Client: How can a minibinder grip a sheet surface that mixes small hydrophobic side chains with hydroxyls and charges? My target is a subtilase-type protease inhibitor from Streptomyces.

Target sequence: MRKLTGLVVTALAATAGLAAATPSAHAEPASLYAPSALVLTIASGEGPNAVIQRAATLSCAPRPTGTHPSPASACAELRQTAGDFHTLLSSEDNRICPMIYAPVTVSIDGVWQGQRISWQQTFTNGCKMDAATDTSTVWAF

Starting binder: GHHHDDEDSAQARAVRQAAEEILRRFGIPGMDVDALLASPESANLSPDIRAVLQELQQMMREAEQQ

Folding the sequences together gives this model.
Amino acid sequence: MRKLTGLVVTALAATAGLAAATPSAHAEPASLYAPSALVLTIASGEGPNAVIQRAATLSCAPRPTGTHPSPASACAELRQTAGDFHTLLSSEDNRICPMIYAPVTVSIDGVWQGQRISWQQTFTNGCKMDAATDTSTVWAF
Amino acid sequence: GHHHDDEDSAQARAVRQAAEEILRRFGIPGMDVDALLASPESANLSPDIRAVLQELQQMMREAEQQ
């Protein structure tokens, strides 16, 4: 004869699991901080015909994370921009580049400190992009 | 009252709107990220782009649970 009393003990463990599994819907989620969650892209082309070649995610609140290889350093650099993402681009690199027209576009999209943002910059070619981005950790993915 | 949830809902909507805009840049206007990742066409995504879309999916799910 099979005993079913062990199943009752299993039901007790389920009850304890419910008590131990405090409803995380009421936990203190990341919503206590203004979200900073971005997607970074590097695309060949410009405008609506651009084709994304590389991409990374970056979340800076409550803590740096994402698929970006260096989230903490990238988040620190982004904070220094004060929302002006042109400051991620070097204007002091005097690199001589070919006169080839092969446009590339970098972009930042998402939510920055609770505000929706969509920012992009197109360069005439990859050499120009490299000159503008080589000093930035944000673009190093 | 306690309007913290209303502000969280506004932030969740902002995250969702950003994700939808990003999907348009991937050439998938009007399709949500759940439908894309469940489709057989998702097997053609590069690994880094697939990882980005999976992170977006997770972010939207967490925002909706608030």
């Amino acid at each position: 004869m099979r005993k079913l009393t062990g199943l009752v003990v299993t039901a007790l463990a389920a009850t304890a699991g419910l008590a131990a599994a405090t409803p995380s819907a009421h936990a203190e989620p990341a919503s206590l901080y203004a979200p900073s969650a971005l997607v970074l892209t590097i695309a060949s082309g410009e405008g609506p015909n651009a084709v994304i070649q590389r991409a990374a995610t970056l979340s800076c609140a409550p803590r740096p994370t994402g698929t970006h290889p260096s989230p903490a350093s990238a988040c620190a650099e982004l904070r220094q921009t004060a929302g002006d993402f042109h400051t991620l681009l070097s204007s002091e690199d005097n690199r001589i580049c070919p006169m080839i027209y092969a446009p590339v576009t970098v972009s930042i999209d998402g939510v920055w400190q609770g505000q929706r943002i969509s920012w992009q910059q197109t360069f005439t070619n990859g050499c120009k992009m490299d000159a503008a981005t080589d000093t930035s950790t944000v673009w190093a993915f | 009252g306690h309007h913290h949830d209303d502000e969280d809902s506004a932030q969740a909507r902002a995250v969702r709107q950003a994700a939808e805009e990003i999907l348009r840049r991937f050439g998938i206007p009007g399709m949500d990220v759940d439908a894309l990742l469940a489709s057989p066409e998702s097997a053609n995504l590069s690994p880094d782009i697939r990882a980005v879309l999976q992170e977006l999916q997770q972010m939207m799910r967490e925002a909706e649970q608030q």

Consultant: It must cover the nonpolar patches while leaving polar groups with partners. Every structure and binding outcome here is a prediction from a modeled interface, not a measurement. Initially, the binder's first helix lies along target Pro35, Val39 and Asp109, and its fourth helix meets target Ala55 to Thr57.

Client: What happens with binder replacements Gln11→Tyr, Ile22→Arg and Ala51→Leu?

Consultant: This mutant is predicted to destabilize the complex. Gln11 originally rests on target Pro35, and Ile22 on target Val39 and Asp109. Burying charge beside valine could be costly, but no reliable pose emerges to confirm that.

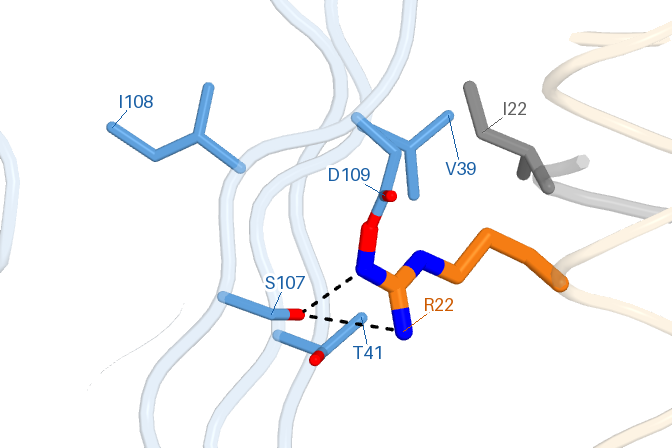
Ile22→Arg near target Val39 and Asp109, with the old side chain gray, the new one orange and target residues blue. Throughout, dashed lines are the polar contacts of just the one model drawn; the text follows the consensus of the predictions, so the two can differ.

Client: And Asp8→Phe, Gln11→Asn and Arg25→Met?

Consultant: Destabilization is predicted, with uncertain docking. Binder Arg25 forms a salt bridge with target Asp109 and hydrogen bonds with Ser107 and Ser118, which methionine cannot reproduce. The starting design remains the current lead.

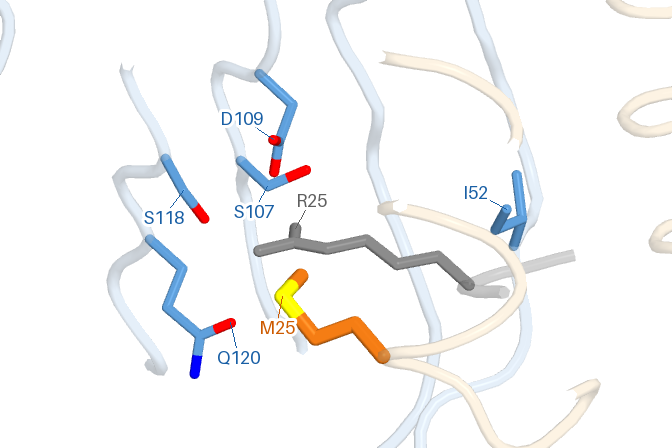
Arg25→Met near target Ser107, Asp109 and Ser118.

Client: What about Ile22→Leu with Ile28→Tyr?

Consultant: The pair is predicted to stabilize the complex greatly and becomes the current lead. Leu22 keeps isoleucine's contact with target Val39 but leaves Asp109, while loop position 28 has no lasting contact before or after. The binder shifts, bringing its Ala14 against target Pro35 and Val111 and giving Gln11 a hydrogen bond to target Ser59. Better seating may explain the gain, though neither replacement is isolated.

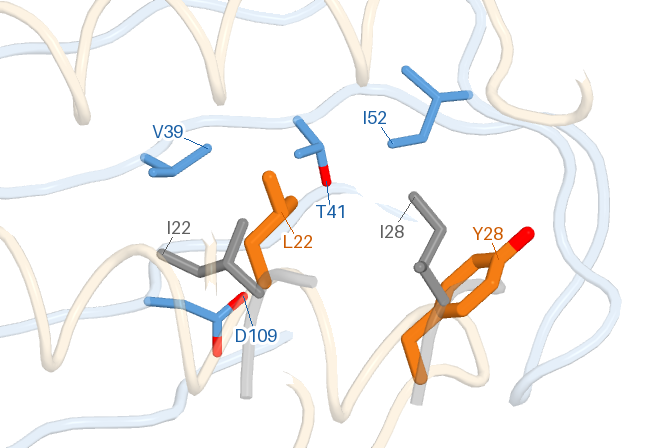
Ile22→Leu and Ile28→Tyr, with target Val39, Thr41, Ile52 and Asp109.

Client: On that background, Ala10→Arg and Gln11→Met?

Consultant: They are predicted to destabilize the complex sharply. Met11 lies against target Pro35 and Ala37 but gives up the hydrogen bond to Ser59. Arg10 loses alanine's faint contact with Pro35, and binder Ala14 leaves that proline too.

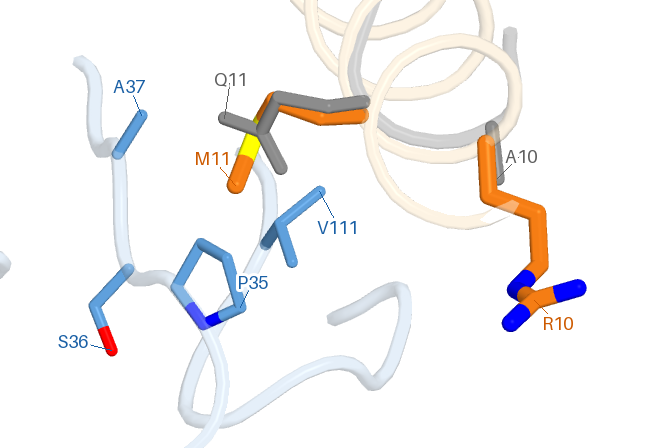
Gln11→Met and Ala10→Arg near target Pro35 and Ala37, with the old binder laid onto the new pose.

Client: Take Gln17→Lys, Glu20→Gln, Phe26→Ser and Leu56→Glu.

Consultant: Strong destabilization is predicted. The binder shifts, position 17 leaves target Val111, and position 20 loses its salt bridge to target Arg116. Ser26 only grazes target Ile52, which phenylalanine covered, and Glu56 abandons leucine's contacts with target Val39 and Thr57. Lost hydrophobic cover probably contributes.

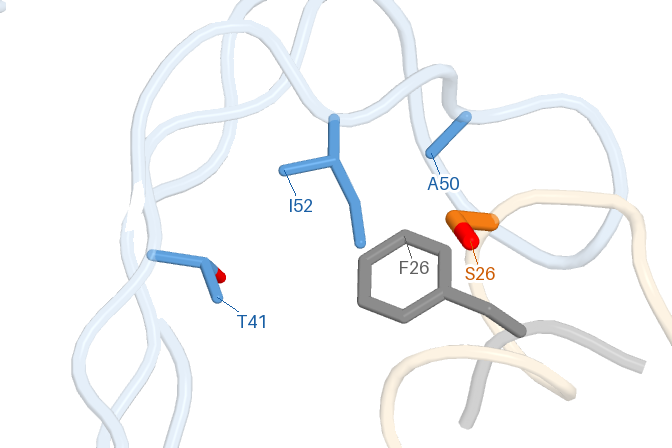
Phe26→Ser near target Ala50 and Ile52.

Client: How do Gln11→Phe, Ala18→His and Arg25→Gln fare?

Consultant: They should destabilize the complex severely, the prediction says, leaving no dependable pose. Histidine may crowd target Ala37, where binder Ala18 sits. Phenylalanine cannot hydrogen-bond to target Ser59, and glutamine lacks the charge to pair with target Asp109.

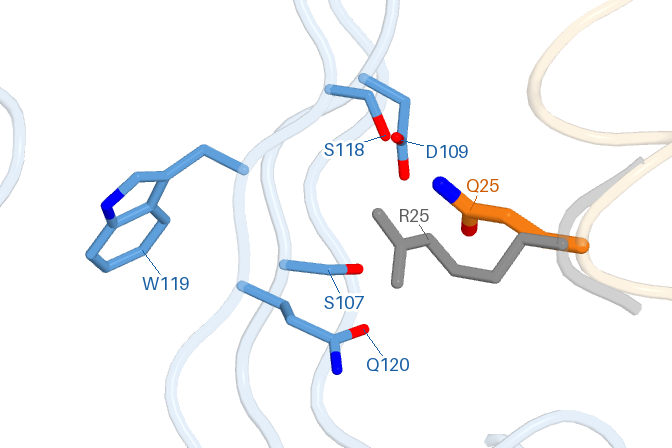
Arg25→Gln near target Asp109, Ser118 and Gln120, with the mutant laid onto the earlier pose.

Client: Suppose we combine Gln17→Gly, Ile49→Val and Glu55→Gln.

Consultant: The complex is predicted to be much less stable, its arrangement unresolved. Glycine removes a side chain lying on target Val111 and Arg116 and may loosen the helix. The milder replacements alter residues touching target Ile52, Thr57 and Thr67.

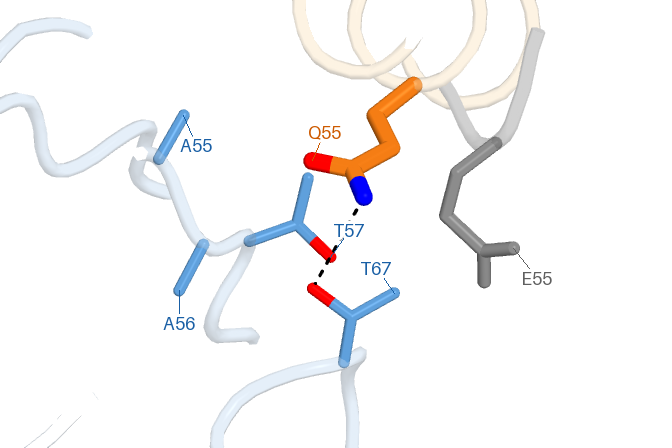
Glu55→Gln near target Thr57 and Thr67.

Client: Next, Asp6→Pro, Glu21→Arg, Leu22→Met and Arg25→Gln?

Consultant: Marked destabilization is predicted, without a trustworthy pose. Binder Glu21 sits near the like-charged target Asp109 but pairs with target Arg116, so arginine might merely exchange one repulsion for another. Arg25's salt bridge is also sacrificed.

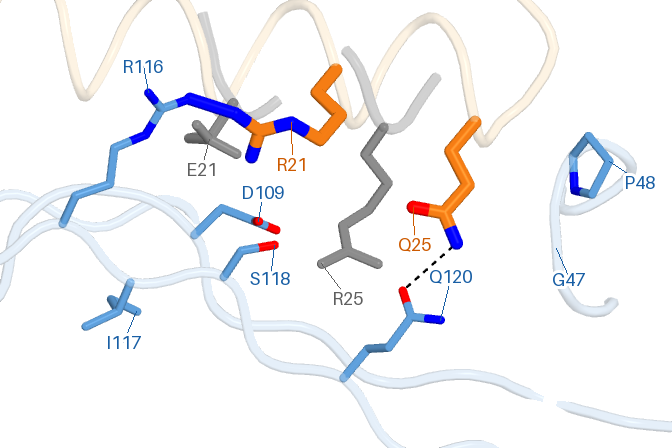
Arg25→Gln and Glu21→Arg near target Asp109 and Arg116.

Client: What of Glu21→Tyr with Arg24→Tyr?

Consultant: These are predicted to destabilize the complex heavily. They remove like charges near target Asp109 and Arg116, respectively, but also Glu21's salt bridge. Two rings may fit poorly here, although the docking is too uncertain to tell.

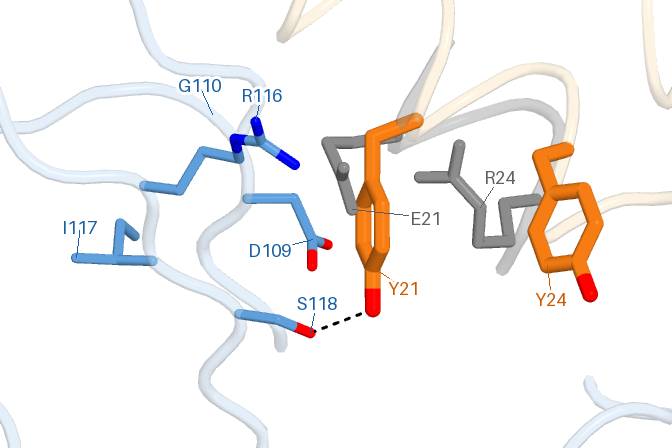
Glu21→Tyr and Arg24→Tyr near target Asp109 and Arg116.

Client: And Ala10→Ser, Ala14→Ile and Phe26→Tyr?

Consultant: A large loss of stability is predicted, with no settled pose. Binder Ala14 fits against target Pro35 and Val111, and Phe26 against target Ala50 and Ile52. Added bulk or a hydroxyl might disturb these nonpolar contacts.

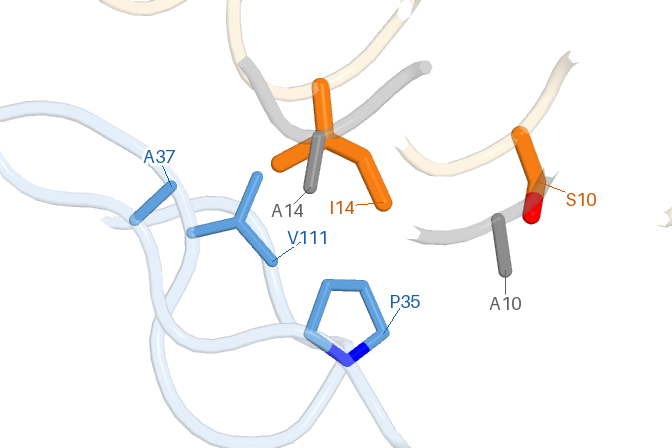
Ala14→Ile and Ala10→Ser near target Pro35, Ala37 and Val111.

Client: Consider Leu22→Met, Asp48→Arg, Glu55→Phe and Leu56→Ala.

Consultant: This mutant is predicted to destabilize the complex greatly. Both binder leucines touch target Val39, so changing them together may undermine that patch. Without a credible pose, the cause stays open.

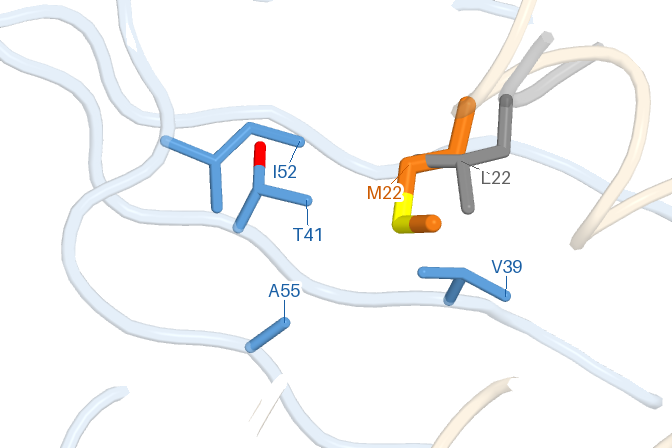
Leu22→Met near target Val39, Thr41 and Ile52.

Client: What follows from Ala10→Arg, Glu21→Ala, Asp48→Ser and Ile49→Ala?

Consultant: Together they are predicted to stabilize the complex, and all carry forward into the current lead. Ala21 touches target Asp109 without glutamate's repulsion, although binder positions 20 and 21 lose their salt bridges to Arg116. Where Asp48 only brushed the target, Ser48 hydrogen-bonds to the backbone of Gln53. Ala49 still touches target Ile52, and Arg10 skims Pro35. Charge relief and backbone bonding plausibly help.

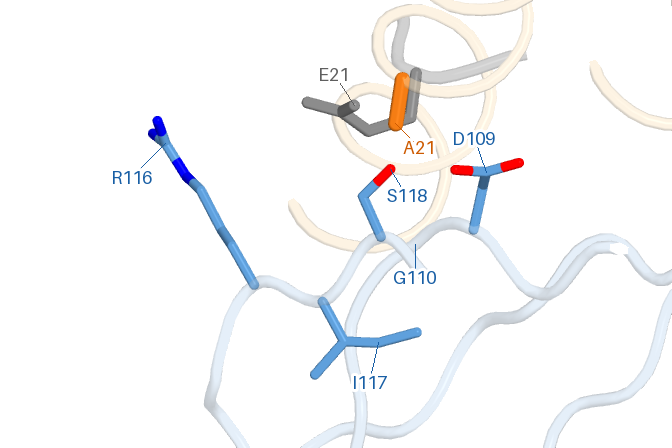
Glu21→Ala near target Asp109 and Arg116.

Client: From there, Glu7→Pro, Gln11→Glu, Ala49→Gln and Glu55→Phe?

Consultant: Severe destabilization is predicted, and placement is unreliable. Proline could distort the helix where binder Glu7 meets target Ser31 and Tyr33. Larger side chains might also disrupt position 49 against target Ile52, or position 55 against Thr57 and Thr67.

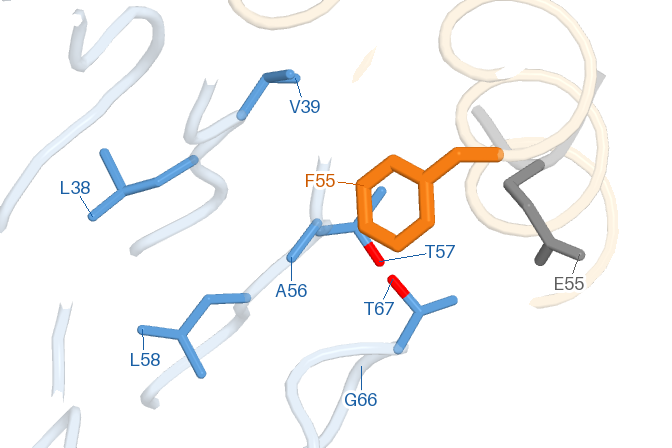
Glu55→Phe near target Thr57 and Thr67, with the mutant laid onto the earlier pose.

Client: How about Gln11→Met with Leu56→Phe?

Consultant: The pair is predicted to destabilize the complex substantially, with no convincing pose. In the current lead, Gln11 only lightly touches the target around Pro35, and Leu56 rests on target Val39 and Thr57. Those contacts do not explain so large a loss.

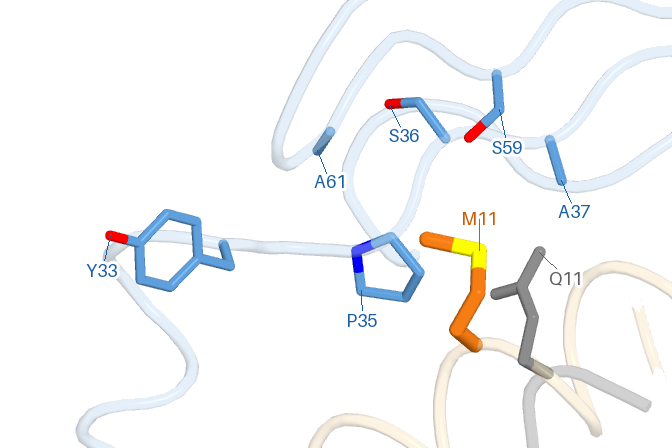
Gln11→Met near target Pro35, Ser36 and Ser59.

Client: And Val52→Ala with Leu56→Phe?

Consultant: The prediction is that they strongly destabilize the complex. Binder Ala52 keeps valine's contact with target Ala55, while Phe56 retains target Val39 but trades Thr57 for Ala37. Binder Ala14 leaves target Pro35, and backbone hydrogen bonds rearrange, suggesting a wider disturbance.

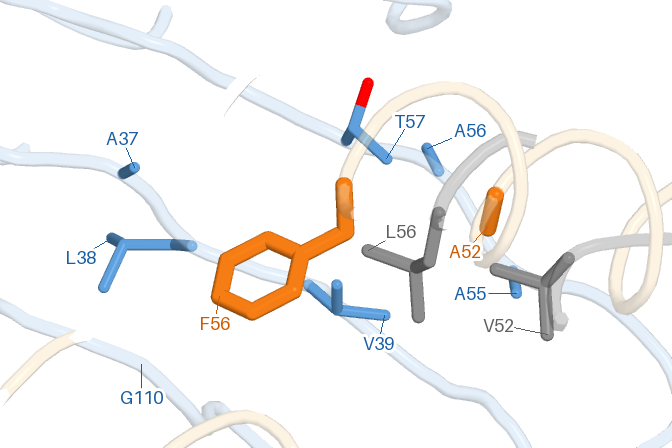
Leu56→Phe and Val52→Ala near target Ala37, Val39, Ala55 and Thr57.

Client: What do Ala14→Ile and Met59→Ala do?

Consultant: They are predicted to leave the complex far less stable. Ile14 adds target Ala37 to alanine's contacts, but binder Gln17 and Ala21 lose their packing, as though the helix were propped away. Ala59 also gives up methionine's contact with target Thr57.

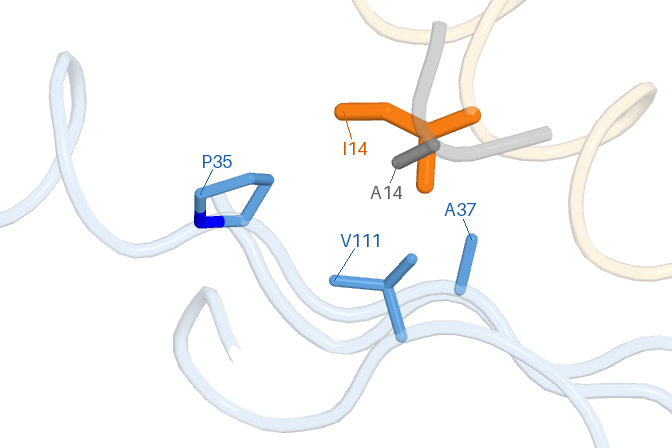
Ala14→Ile near target Pro35, Ala37 and Val111.

Client: Then Ser9→Arg, Gly30→Asp and Val52→Ala?

Consultant: This mutant is predicted to stabilize the complex and becomes the current lead. Binder Ala52 now touches target Ala56 as well as Ala55, while positions 9 and 30 remain without steady contacts. Binder Gln11 bonds to the backbone of target Ser36 and Glu20 regains Arg116, though Arg25 loses some hydrogen bonds. Ala52 also appeared in a destabilizing mutant, so its value probably depends on context.

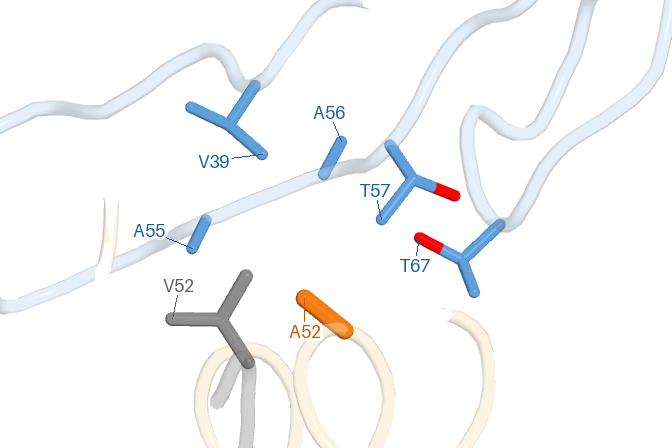
Val52→Ala near target Ala55 and Ala56.

Client: What about Gln17→Val with Leu56→Phe?

Consultant: Stability is predicted to stay essentially unchanged, so the current lead stands. Val17 adds target Gly110 to glutamine's contacts, and Phe56 adds target Val39. The binder loses Glu20's salt bridge and Ala52's packing, perhaps cancelling those gains.

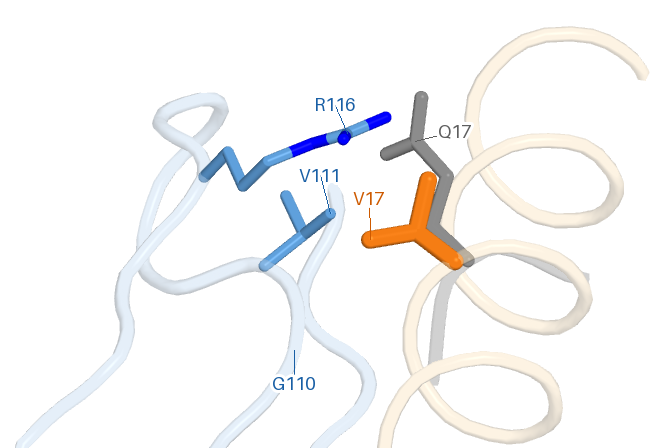
Gln17→Val near target Gly110, Val111 and Arg116.

Client: Which design is best overall?

Consultant: The one completed by Ser9→Arg, Gly30→Asp and Val52→Ala. It is predicted to form a far more stable complex than the start, with a confidently modeled interface.

Final binder: GHHHDDEDRRQARAVRQAAEALLRRFGYPDMDVDALLASPESANLSPSARAALQELQQMMREAEQQ

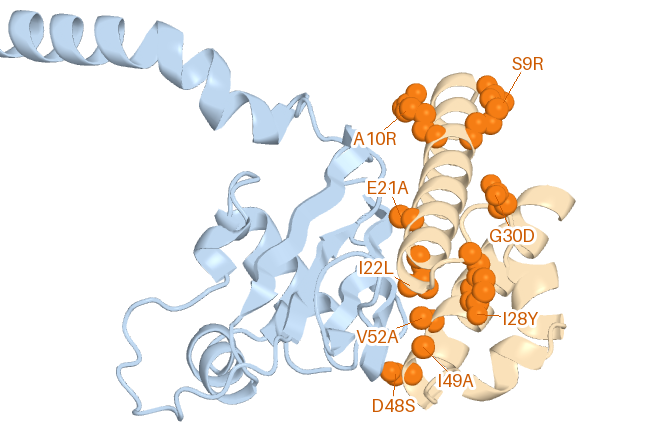
The final complex, with the target pale blue, the binder pale orange and side chains that differ from the start as orange spheres.

Client: So what does this target want?

Consultant: The predictions favor hydrophobic binder residues Leu22 on target Val39, Phe26 on Ile52 and Leu56 on Thr57. They favor small side chains where the helices approach closely: binder Ala14 at target Pro35 and Val111, Ala18 at Ala37, Ala21 at Asp109, and Ala52 at Ala55 and Ala56.

Polar partners complete the interface. Binder Arg25 pairs with target Asp109, and Glu20 with Arg116, while binder Gln11, Ser46 and Ser48 hydrogen-bond to the target backbone.

Since replacements always come in groups, the cautions are inferences. The predictions argue against bulk at binder positions 14, 18 and 21, removing the charge at 25, replacing Gln11, or making the hydrophobic contacts polar.